A small binder has to pay for stripping water from its partner, and on a surface that mixes apolar, aromatic and charged side chains, it has to cover the greasy parts without leaving buried polar groups unpaired. That is the problem posed here by a YdhG-like domain-containing protein from Bacteroidota. All structures and effects on binding described below come from computation, not measurement.

The target sequence is: MSEAAVTAYFAQLDHPLKDAAEQLRDFILSANPLISEQIKWNSPAFYFTGEVKNADPKAYKGDLVVFHLRRKDEVLLIFPNGAQINDPTGLLGGKFTDTRKSISFTSLEQVIANEEALSTVMNLLVEWVEADN

The starting design, a 65-residue minibinder, is: MSREERLALARELLAEMQEYWAEIARIGLDMSERVVRLLERINRTNGRYEAVVGDDDELVFDSMR

Structure prediction before any mutation:
Amino acid sequence: MSEAAVTAYFAQLDHPLKDAAEQLRDFILSANPLISEQIKWNSPAFYFTGEVKNADPKAYKGDLVVFHLRRKDEVLLIFPNGAQINDPTGLLGGKFTDTRKSISFTSLEQVIANEEALSTVMNLLVEWVEADN
Amino acid sequence: MSREERLALARELLAEMQEYWAEIARIGLDMSERVVRLLERINRTNGRYEAVVGDDDELVFDSMR
């Protein structure tokens, strides 16, 4: 059901990096079977499908990554809890004052080149959510 | 409009679009007249959201909390 909304979102998306965003969708879903998709904050969002214990809604613990497509020159990935993992890849960045981190992709080639690093980040986030259960 | 008022309105507009997306998810991927009307509502509501947040990236990110 949520897949239908995300599919509708992409079907109507008018963005220069639509192909990069679609590739990111596939890589994120493929990284771990406990990741699923929905629309949240008017954007494609990917969440942990298992049980989230001690769920402070303001922590967004099960929200793994959200697309931010307002700028036409990038696909920005926002990770609500990116600061909570020890990222060995160096991909996570951004200038947030809380637990959020981001990755900016500016081309399909950049997305393809970073498939394994992104998978590492996604799996570390899933591990983090599971461990705190 | 104050920053606090803009933030509250931005959150309301995001919540409104969330309800339209939830309805699309329930209908399924069928480009019926109903889905087209919901996408039109989403587009208009997003236009209002964009006008409220403007170029204020911090407000955008705060509204996504």
């Amino acid at each position: 059901m949520s897949e239908a909304a995300v599919t509708a979102y992409f079907a109507q998306l008018d963005h220069p990096l639509k192909d990069a965003a679609e590739q990111l969708r596939d890589f994120i879903l493929s990284a771990n079977p406990l990741i699923s998709e929905q629309i949240k904050w008017n954007s494609p969002a990917f969440y942990f499908t298992g049980e989230v214990k001690n769920a402070d809604p303001k922590a967004y613990k099960g929200d793994l990554v959200v697309f931010h497509l307002r700028r036409k020159d990038e696909v920005l990935l926002i990770f609500p809890n990116g600061a909570q993992i020890n990222d060995p890849t160096g991909l996570l960045g951004g200038k947030f004052t809380d637990t959020r981190k981001s990755i900016s992709f500016t081309s399909l080639e950049q997305v393809i080149a970073n498939e394994e690093a992104l998978s590492t980040v996604m799996n570390l986030l899933v591990e983090w959510v599971e461990a705190d259960n | 409009m104050s920053r606090e008022e803009r933030l509250a309105l931005a959150r309301e507009l995001l919540a409104e679009m969330q309800e339209y997306w939830a309805e699309i998810a329930r209908i399924g991927l069928d480009m019926s007249e109903r889905v087209v009307r919901l996408l039109e509502r989403i587009n208009r509501t997003n236009g209002r959201y964009e006008a409220v947040v403007g170029d204020d990236d911090e407000l955008v990110f705060d509204s996504m909390r």

The model cannot place this design on the target with confidence. Each round makes one or more substitutions in the running best, which at first is the starting design.

The first round tries V36->A in the binder's second helix. By the model's reckoning, this variant is a weaker binder than the running best. The substitution trims a branched apolar side chain to a methyl group, but neither version docks reliably, so contacts cannot explain the difference.

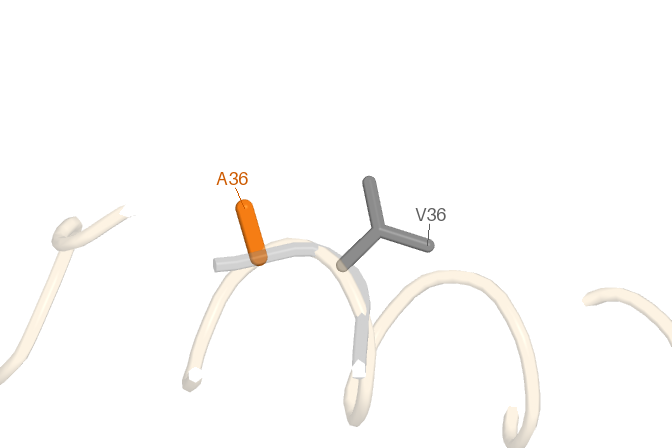
An overlay of V36->A, with no target residue near enough to draw; close-ups show the old side chain in gray, the new one in orange and target residues in blue. Throughout, dashed lines are the polar contacts of just the one model drawn; some don't hold up in repeat predictions, and the text doesn't count them.

Introduced together into the first helix, Q18->L and A25->L produce a predicted loss in binding. Both add hydrophobic surface, yet the binder still has no settled position, and the loss cannot be assigned to either.

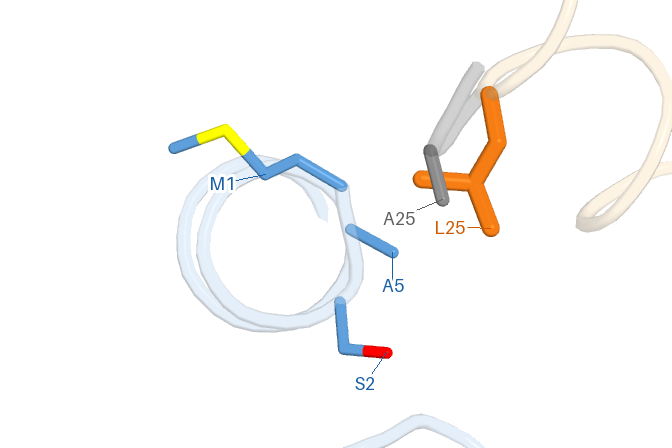
A25->L with target residues M1, S2 and A5.

The complex between the target and the M64->Q, R65->Y variant is computed to bind less tightly than the running best. At the binder's C-terminus, a flexible apolar side chain becomes an amide and a positive charge becomes an aromatic ring. Placement stays uncertain, leaving no contacts to compare.

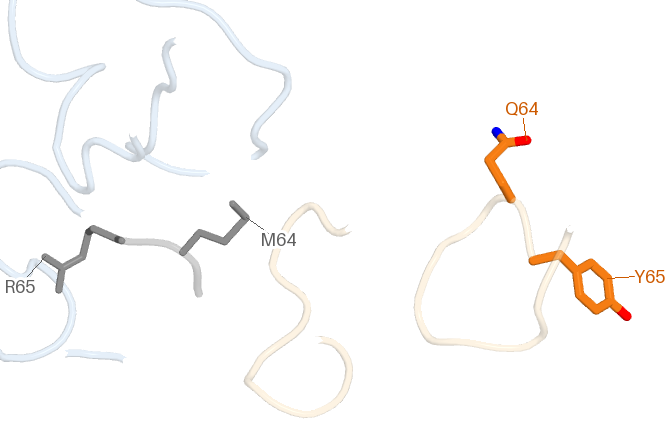
An overlay of M64->Q and R65->Y, with no target residue close enough to draw.

With A25->I applied alone, predicted binding is reduced. Isoleucine is bulkier than alanine and less comfortable in a helix, which might matter, though there is no dependable complex in which to check.

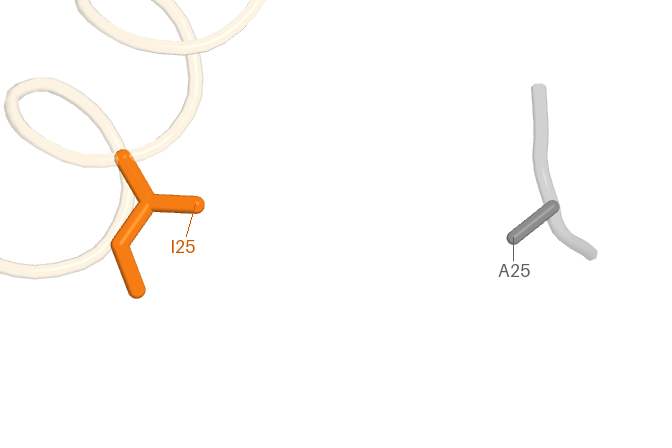
An overlay of A25->I, with no target residue within drawing range.

The pair Q18->V and A25->S is worth a look, because it impairs modelled binding. Both new residues favor a helix less than those they replace. That is only a possible cause, since the binding mode remains unresolved.

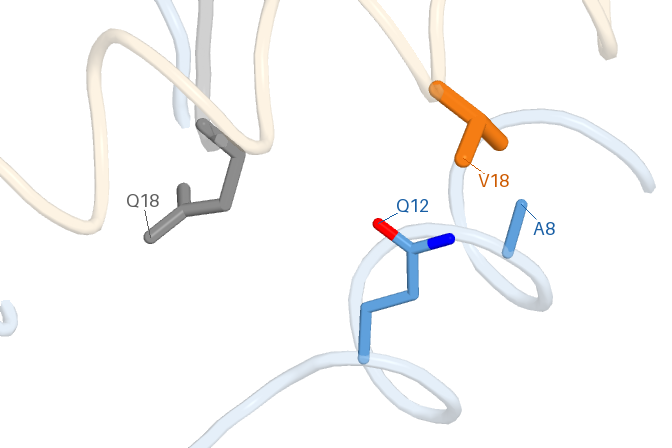
An overlay of Q18->V with target residues A8 and Q12.

Binding under R26->M, L29->Q and D57->S is predicted to be impaired. The set removes a charge from each of the first and third helices and makes a loop leucine polar. Again no credible interface emerges to account for the result.

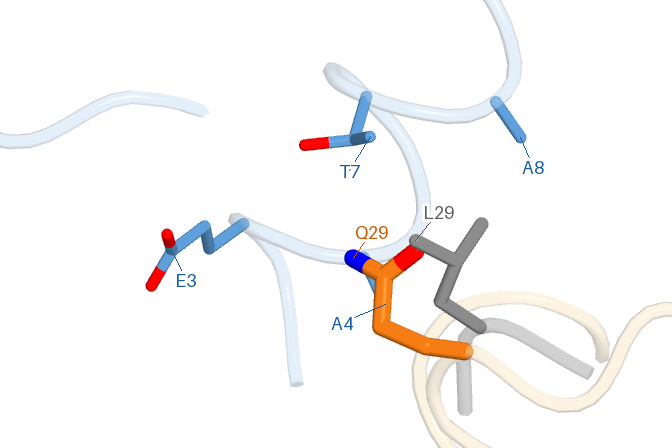
L29->Q with target residues E3, A4, T7 and A8.

The L39->F, F61->D variant is, by the model's reckoning, a weaker binder than the running best. The second helix gains an aromatic ring while the third trades one for a carboxylate. Docking is still unreliable, and the starting design stays in place.

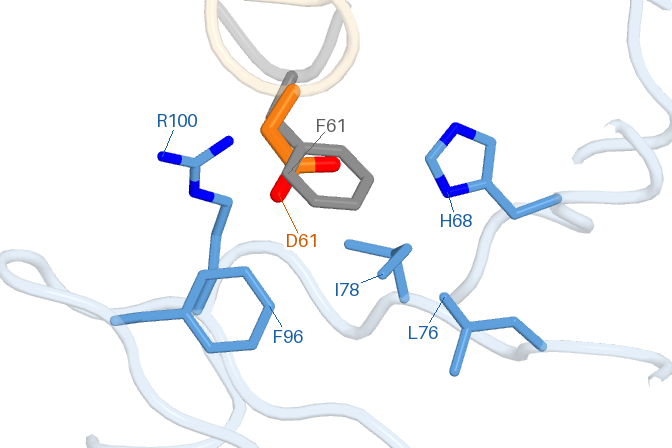
F61->D with target residues H68, L76, I78, F96 and R100.

Introduced into the running best, E40->R, N46->L and F61->Y produce a large predicted gain in binding, and the binder now docks convincingly. Y61, in its third helix, rests against the target's H68, I78 and F96, and its backbone hydrogen bonds to the target's R100. Such a patch of rings and aliphatic carbon suits an aromatic side chain. In the second helix, L46 only grazes the target's N42, and R40 makes no lasting contact. Y61 is the most visible contributor, but phenylalanine also offers a ring, and no variant separates the three substitutions. All three are carried forward.

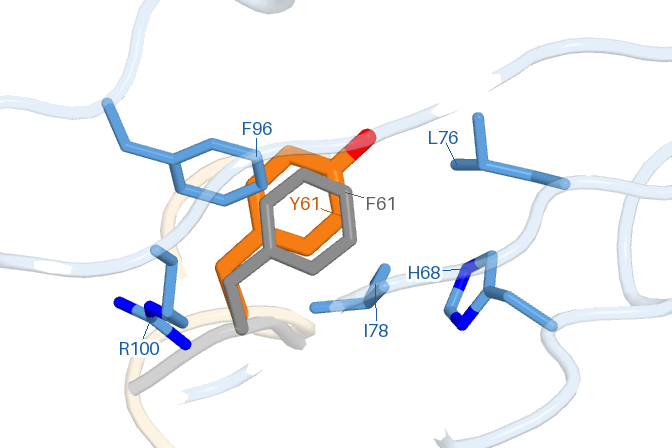
F61->Y with target residues H68, L76, I78, F96 and R100.

The complex with the L14->Y, G28->A variant is predicted to bind far less tightly than the running best. Before the change, L14 in the first helix leans on the target's W41, and the loop residue G28 brushes the target's A4. Afterward, the binder has no reliable placement. The tryptophan may call for leucine's particular shape, or the loop may need glycine's flexibility.

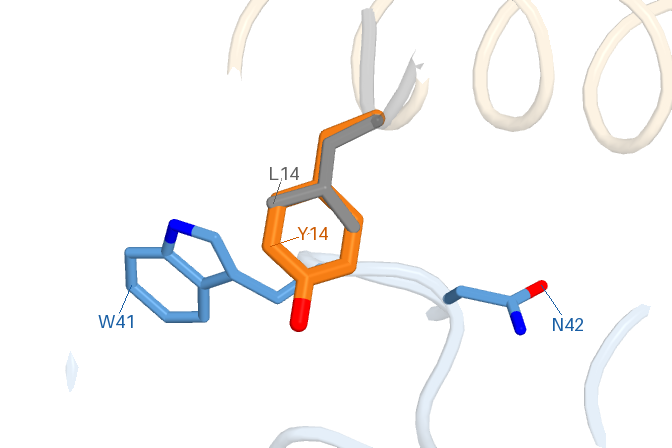
L14->Y with target residues W41 and N42.

With E50->D, G54->Q and R65->W applied, computed binding is greatly reduced. In the running best, E50 in the second helix forms a salt bridge with the target's R70, and the backbone of loop residue G54 hydrogen bonds to the same arginine. The binder's terminal R65 pairs with the target's D98 and lies against its R100, despite the like charge. The variant alters all of these polar anchors at once and no longer docks with confidence, so the blame cannot be divided.

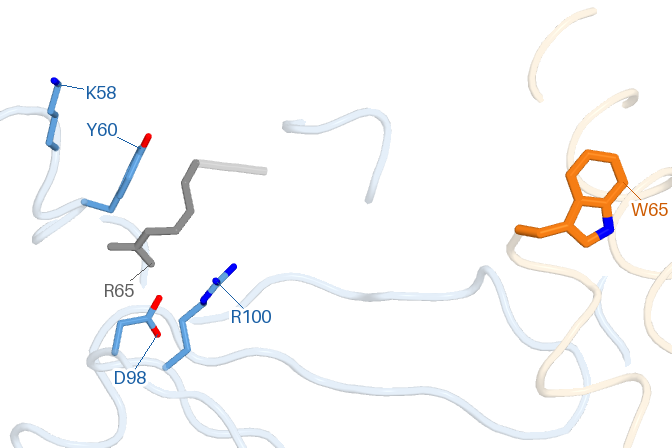
An overlay of R65->W with target residues K58, Y60, D98 and R100.

M17->N with N43->E merits a look, because the pair severely impairs predicted binding. M17, in the first helix, had been lying against the target's N42, while N43, in the second, had only skimmed the target's Q12. The defined binding mode disappears. A short amide may be a poor replacement for methionine's long apolar chain, although the added charge could also contribute.

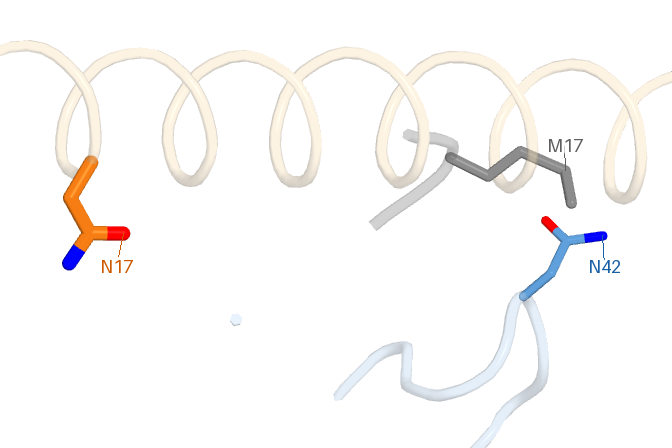
An overlay of M17->N with target residue N42.

Modelled binding under R34->E is improved. Neither side chain at this second-helix position keeps a contact with the target. Elsewhere, the binder's M64 gains packing against the target's V66, and its Q18 loses a hydrogen bond to the backbone of the target's W41. The charge reversal presumably acts indirectly, as the contacts give no clear reason for the gain. E34 joins the running best.

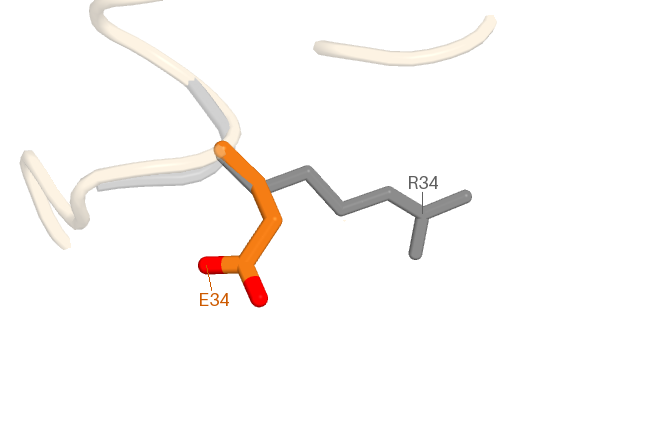
R34->E, with no target residue close enough to draw.

By the model's reckoning, the Q18->D, V36->A variant is a stronger binder than the running best. The binder's Q18 had been hydrogen bonding to the backbone of the target's I39. D18 instead nestles against the target's K40 and W41 and hydrogen bonds to the backbone of W41 and N42. A short carboxylate is well suited to accepting bonds from a loop's backbone NH groups. The binder's W21 also picks up the target's A8, while its L39 leaves the target's Q12.

Position 36 stays clear of the target with either residue, and V36->A alone lowered predicted binding in the starting design. D18 is therefore the likelier cause, though it is never tested by itself. Both substitutions are kept.

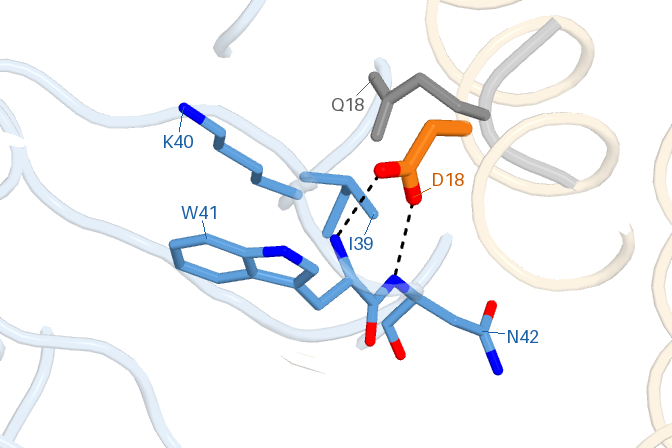
Q18->D with target residues I39, K40, W41 and N42.

Introduced alone into the running best, A25->L produces a loss in predicted binding. The binder's A25 lightly touches the target's M1, S2, A4 and A5. Leucine presses more firmly on M1 and S2, and a salt bridge appears between the binder's D57 and the target's R71. Added contact does not pay off here, perhaps because a small, helix-friendly residue lets the first helix sit better against the target's N-terminus.

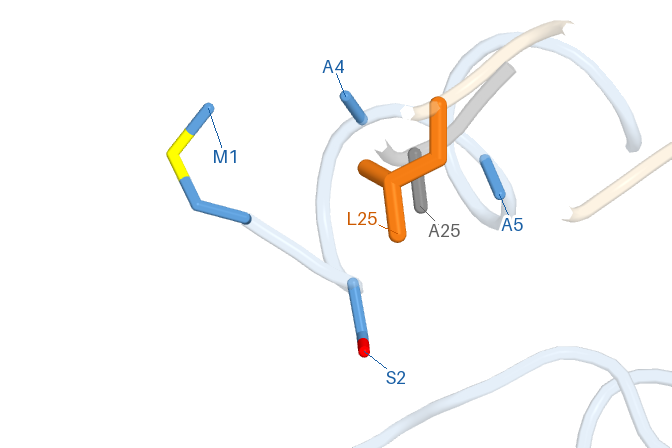
A25->L with target residues M1, S2, A4 and A5.

The complex with the L46->Q, R65->Y variant is expected to bind less tightly than the running best. Q46 turns a glancing contact with the target's N42 into a hydrogen bond. Y65 settles against the target's W41 and Y60, giving up arginine's salt bridge to D98 and its contact with R100. The binder's Y61 and M64 also reach the target's L76 and H68, respectively. The lost ion pair plausibly outweighs these additions, though Q46 may share responsibility.

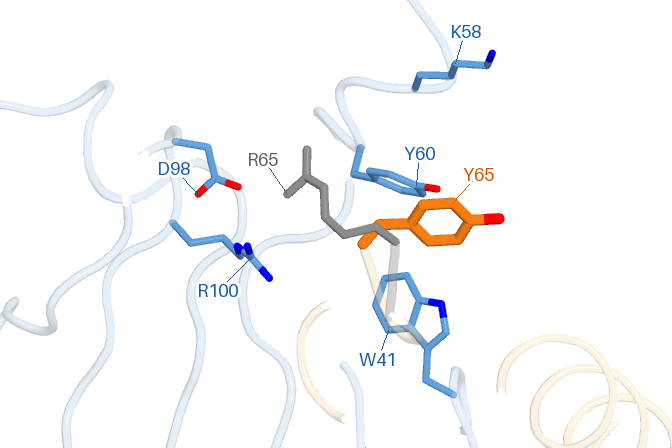
R65->Y with target residues W41, K58, Y60, D98 and R100.

With V53->W, G54->K and M64->I applied, binding is presumably much reduced. At the end of the second helix, W53 lies against the target's R70, which valine only grazed, but K54 loses glycine's backbone hydrogen bond to that arginine, and the binder's E50 loses its salt bridge there too. In the third helix, I64 keeps the target's W41 but not V66, and Y61 trades the target's F96 for L76. A new backbone hydrogen bond from the binder's R65 to the target's Y60 does not appear to compensate. Polar partners for R70 seem more valuable than a ring beside it.

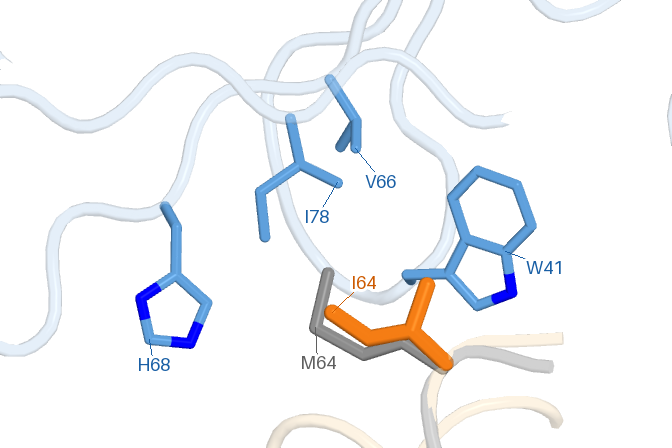
M64->I with target residues W41, V66, H68 and I78.

The combination of W21->M, E50->D and V60->T is worth a look, because it sharply impairs computed binding. The binder's W21 spans the target's A5, A8, Y9 and I39 and hydrogen bonds to N42. Methionine, lacking the broad indole and its NH, loses both A5 and the hydrogen bond. D50 retains the salt bridge to the target's R70, while T60, in the third helix, moves from R70 to the target's H68. Smaller contacts shift around the target's first helix. Losing the tryptophan is a plausible main cause, but it is not isolated.

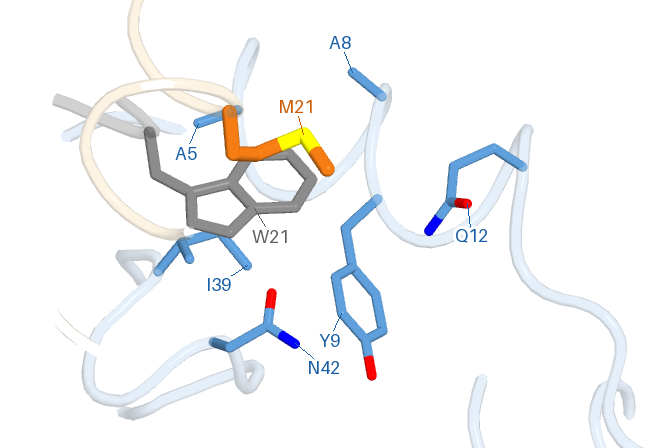
W21->M with target residues A5, A8, Y9, Q12, I39 and N42.

Predicted binding under A25->G, E50->Y and S63->E is heavily impaired. Y50 still lies against the target's R70 but cannot form the salt bridge. G25 and the third-helix E63 make only faint contacts, much like their predecessors, although glycine may loosen the first helix. The binder's V60 and Y61 lose the target's R70 and H68, respectively, while its W21 and M64 gain contacts with the target's Q12 and Y60. The result fits a need for an acid opposite R70, without proving it.

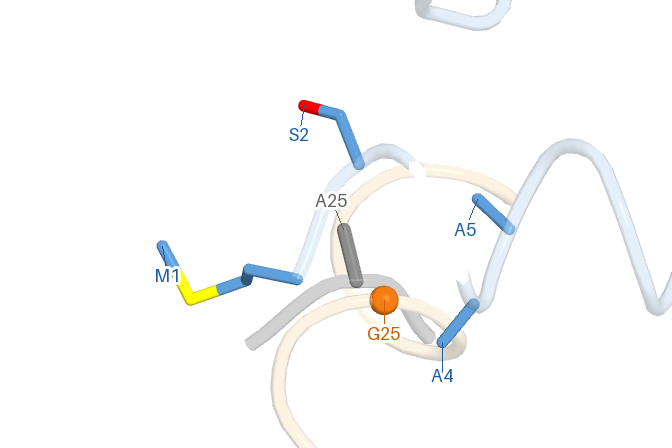
A25->G with target residues M1, S2, A4 and A5.

By the model's reckoning, the L14->I, I24->Y, V60->D variant is a far weaker binder than the running best. The original residues lie against the target's W41, A5 and R70, respectively, and the variant cannot be placed with confidence. Changing the branching at 14, enlarging 24 or charging 60 could each disturb a close apolar fit.

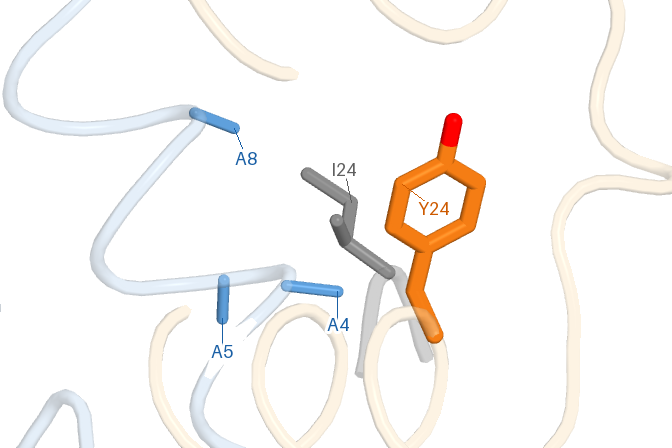
An overlay of I24->Y with target residues A4, A5 and A8.

The best design overall comes from round 13 and carries Q18->D, R34->E, V36->A, E40->R, N46->L and F61->Y. It has a confidently modelled interface and is predicted to bind far better than the start.

Its sequence is: MSREERLALARELLAEMDEYWAEIARIGLDMSEEVARLLRRINRTLGRYEAVVGDDDELVYDSMR

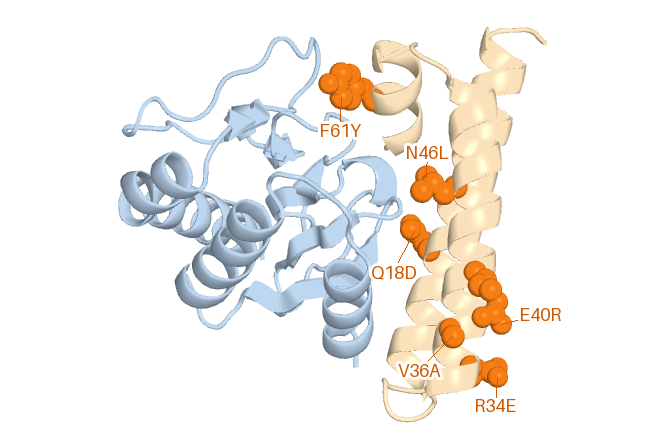
The final complex, with the target in pale blue, the binder in pale orange and side chains that differ from the start as orange spheres.

The predictions favor a binder whose first helix presents W21 to the target's A5, A8, Y9, I39 and N42, with a short acid, D18, to meet the backbone of the target's W41 and N42. Around these, the binder's L14, M17, I24 and L29 supply apolar cover, and position 25 does best as alanine. In the third helix, the predictions favor tyrosine at 61 against the target's H68, I78 and F96, and a flexible methionine at 64 against its W41 and V66. The target's R70 is best met by an acid at binder position 50, glycine at 54 and valine at 60, and the target's D98 by arginine at 65.

The predictions argue against bulk at binder position 25, against replacing W21 or G54, and against trading either salt bridge for an aromatic ring. Most of these preferences rest on grouped substitutions, so they are less certain residue by residue than as a pattern.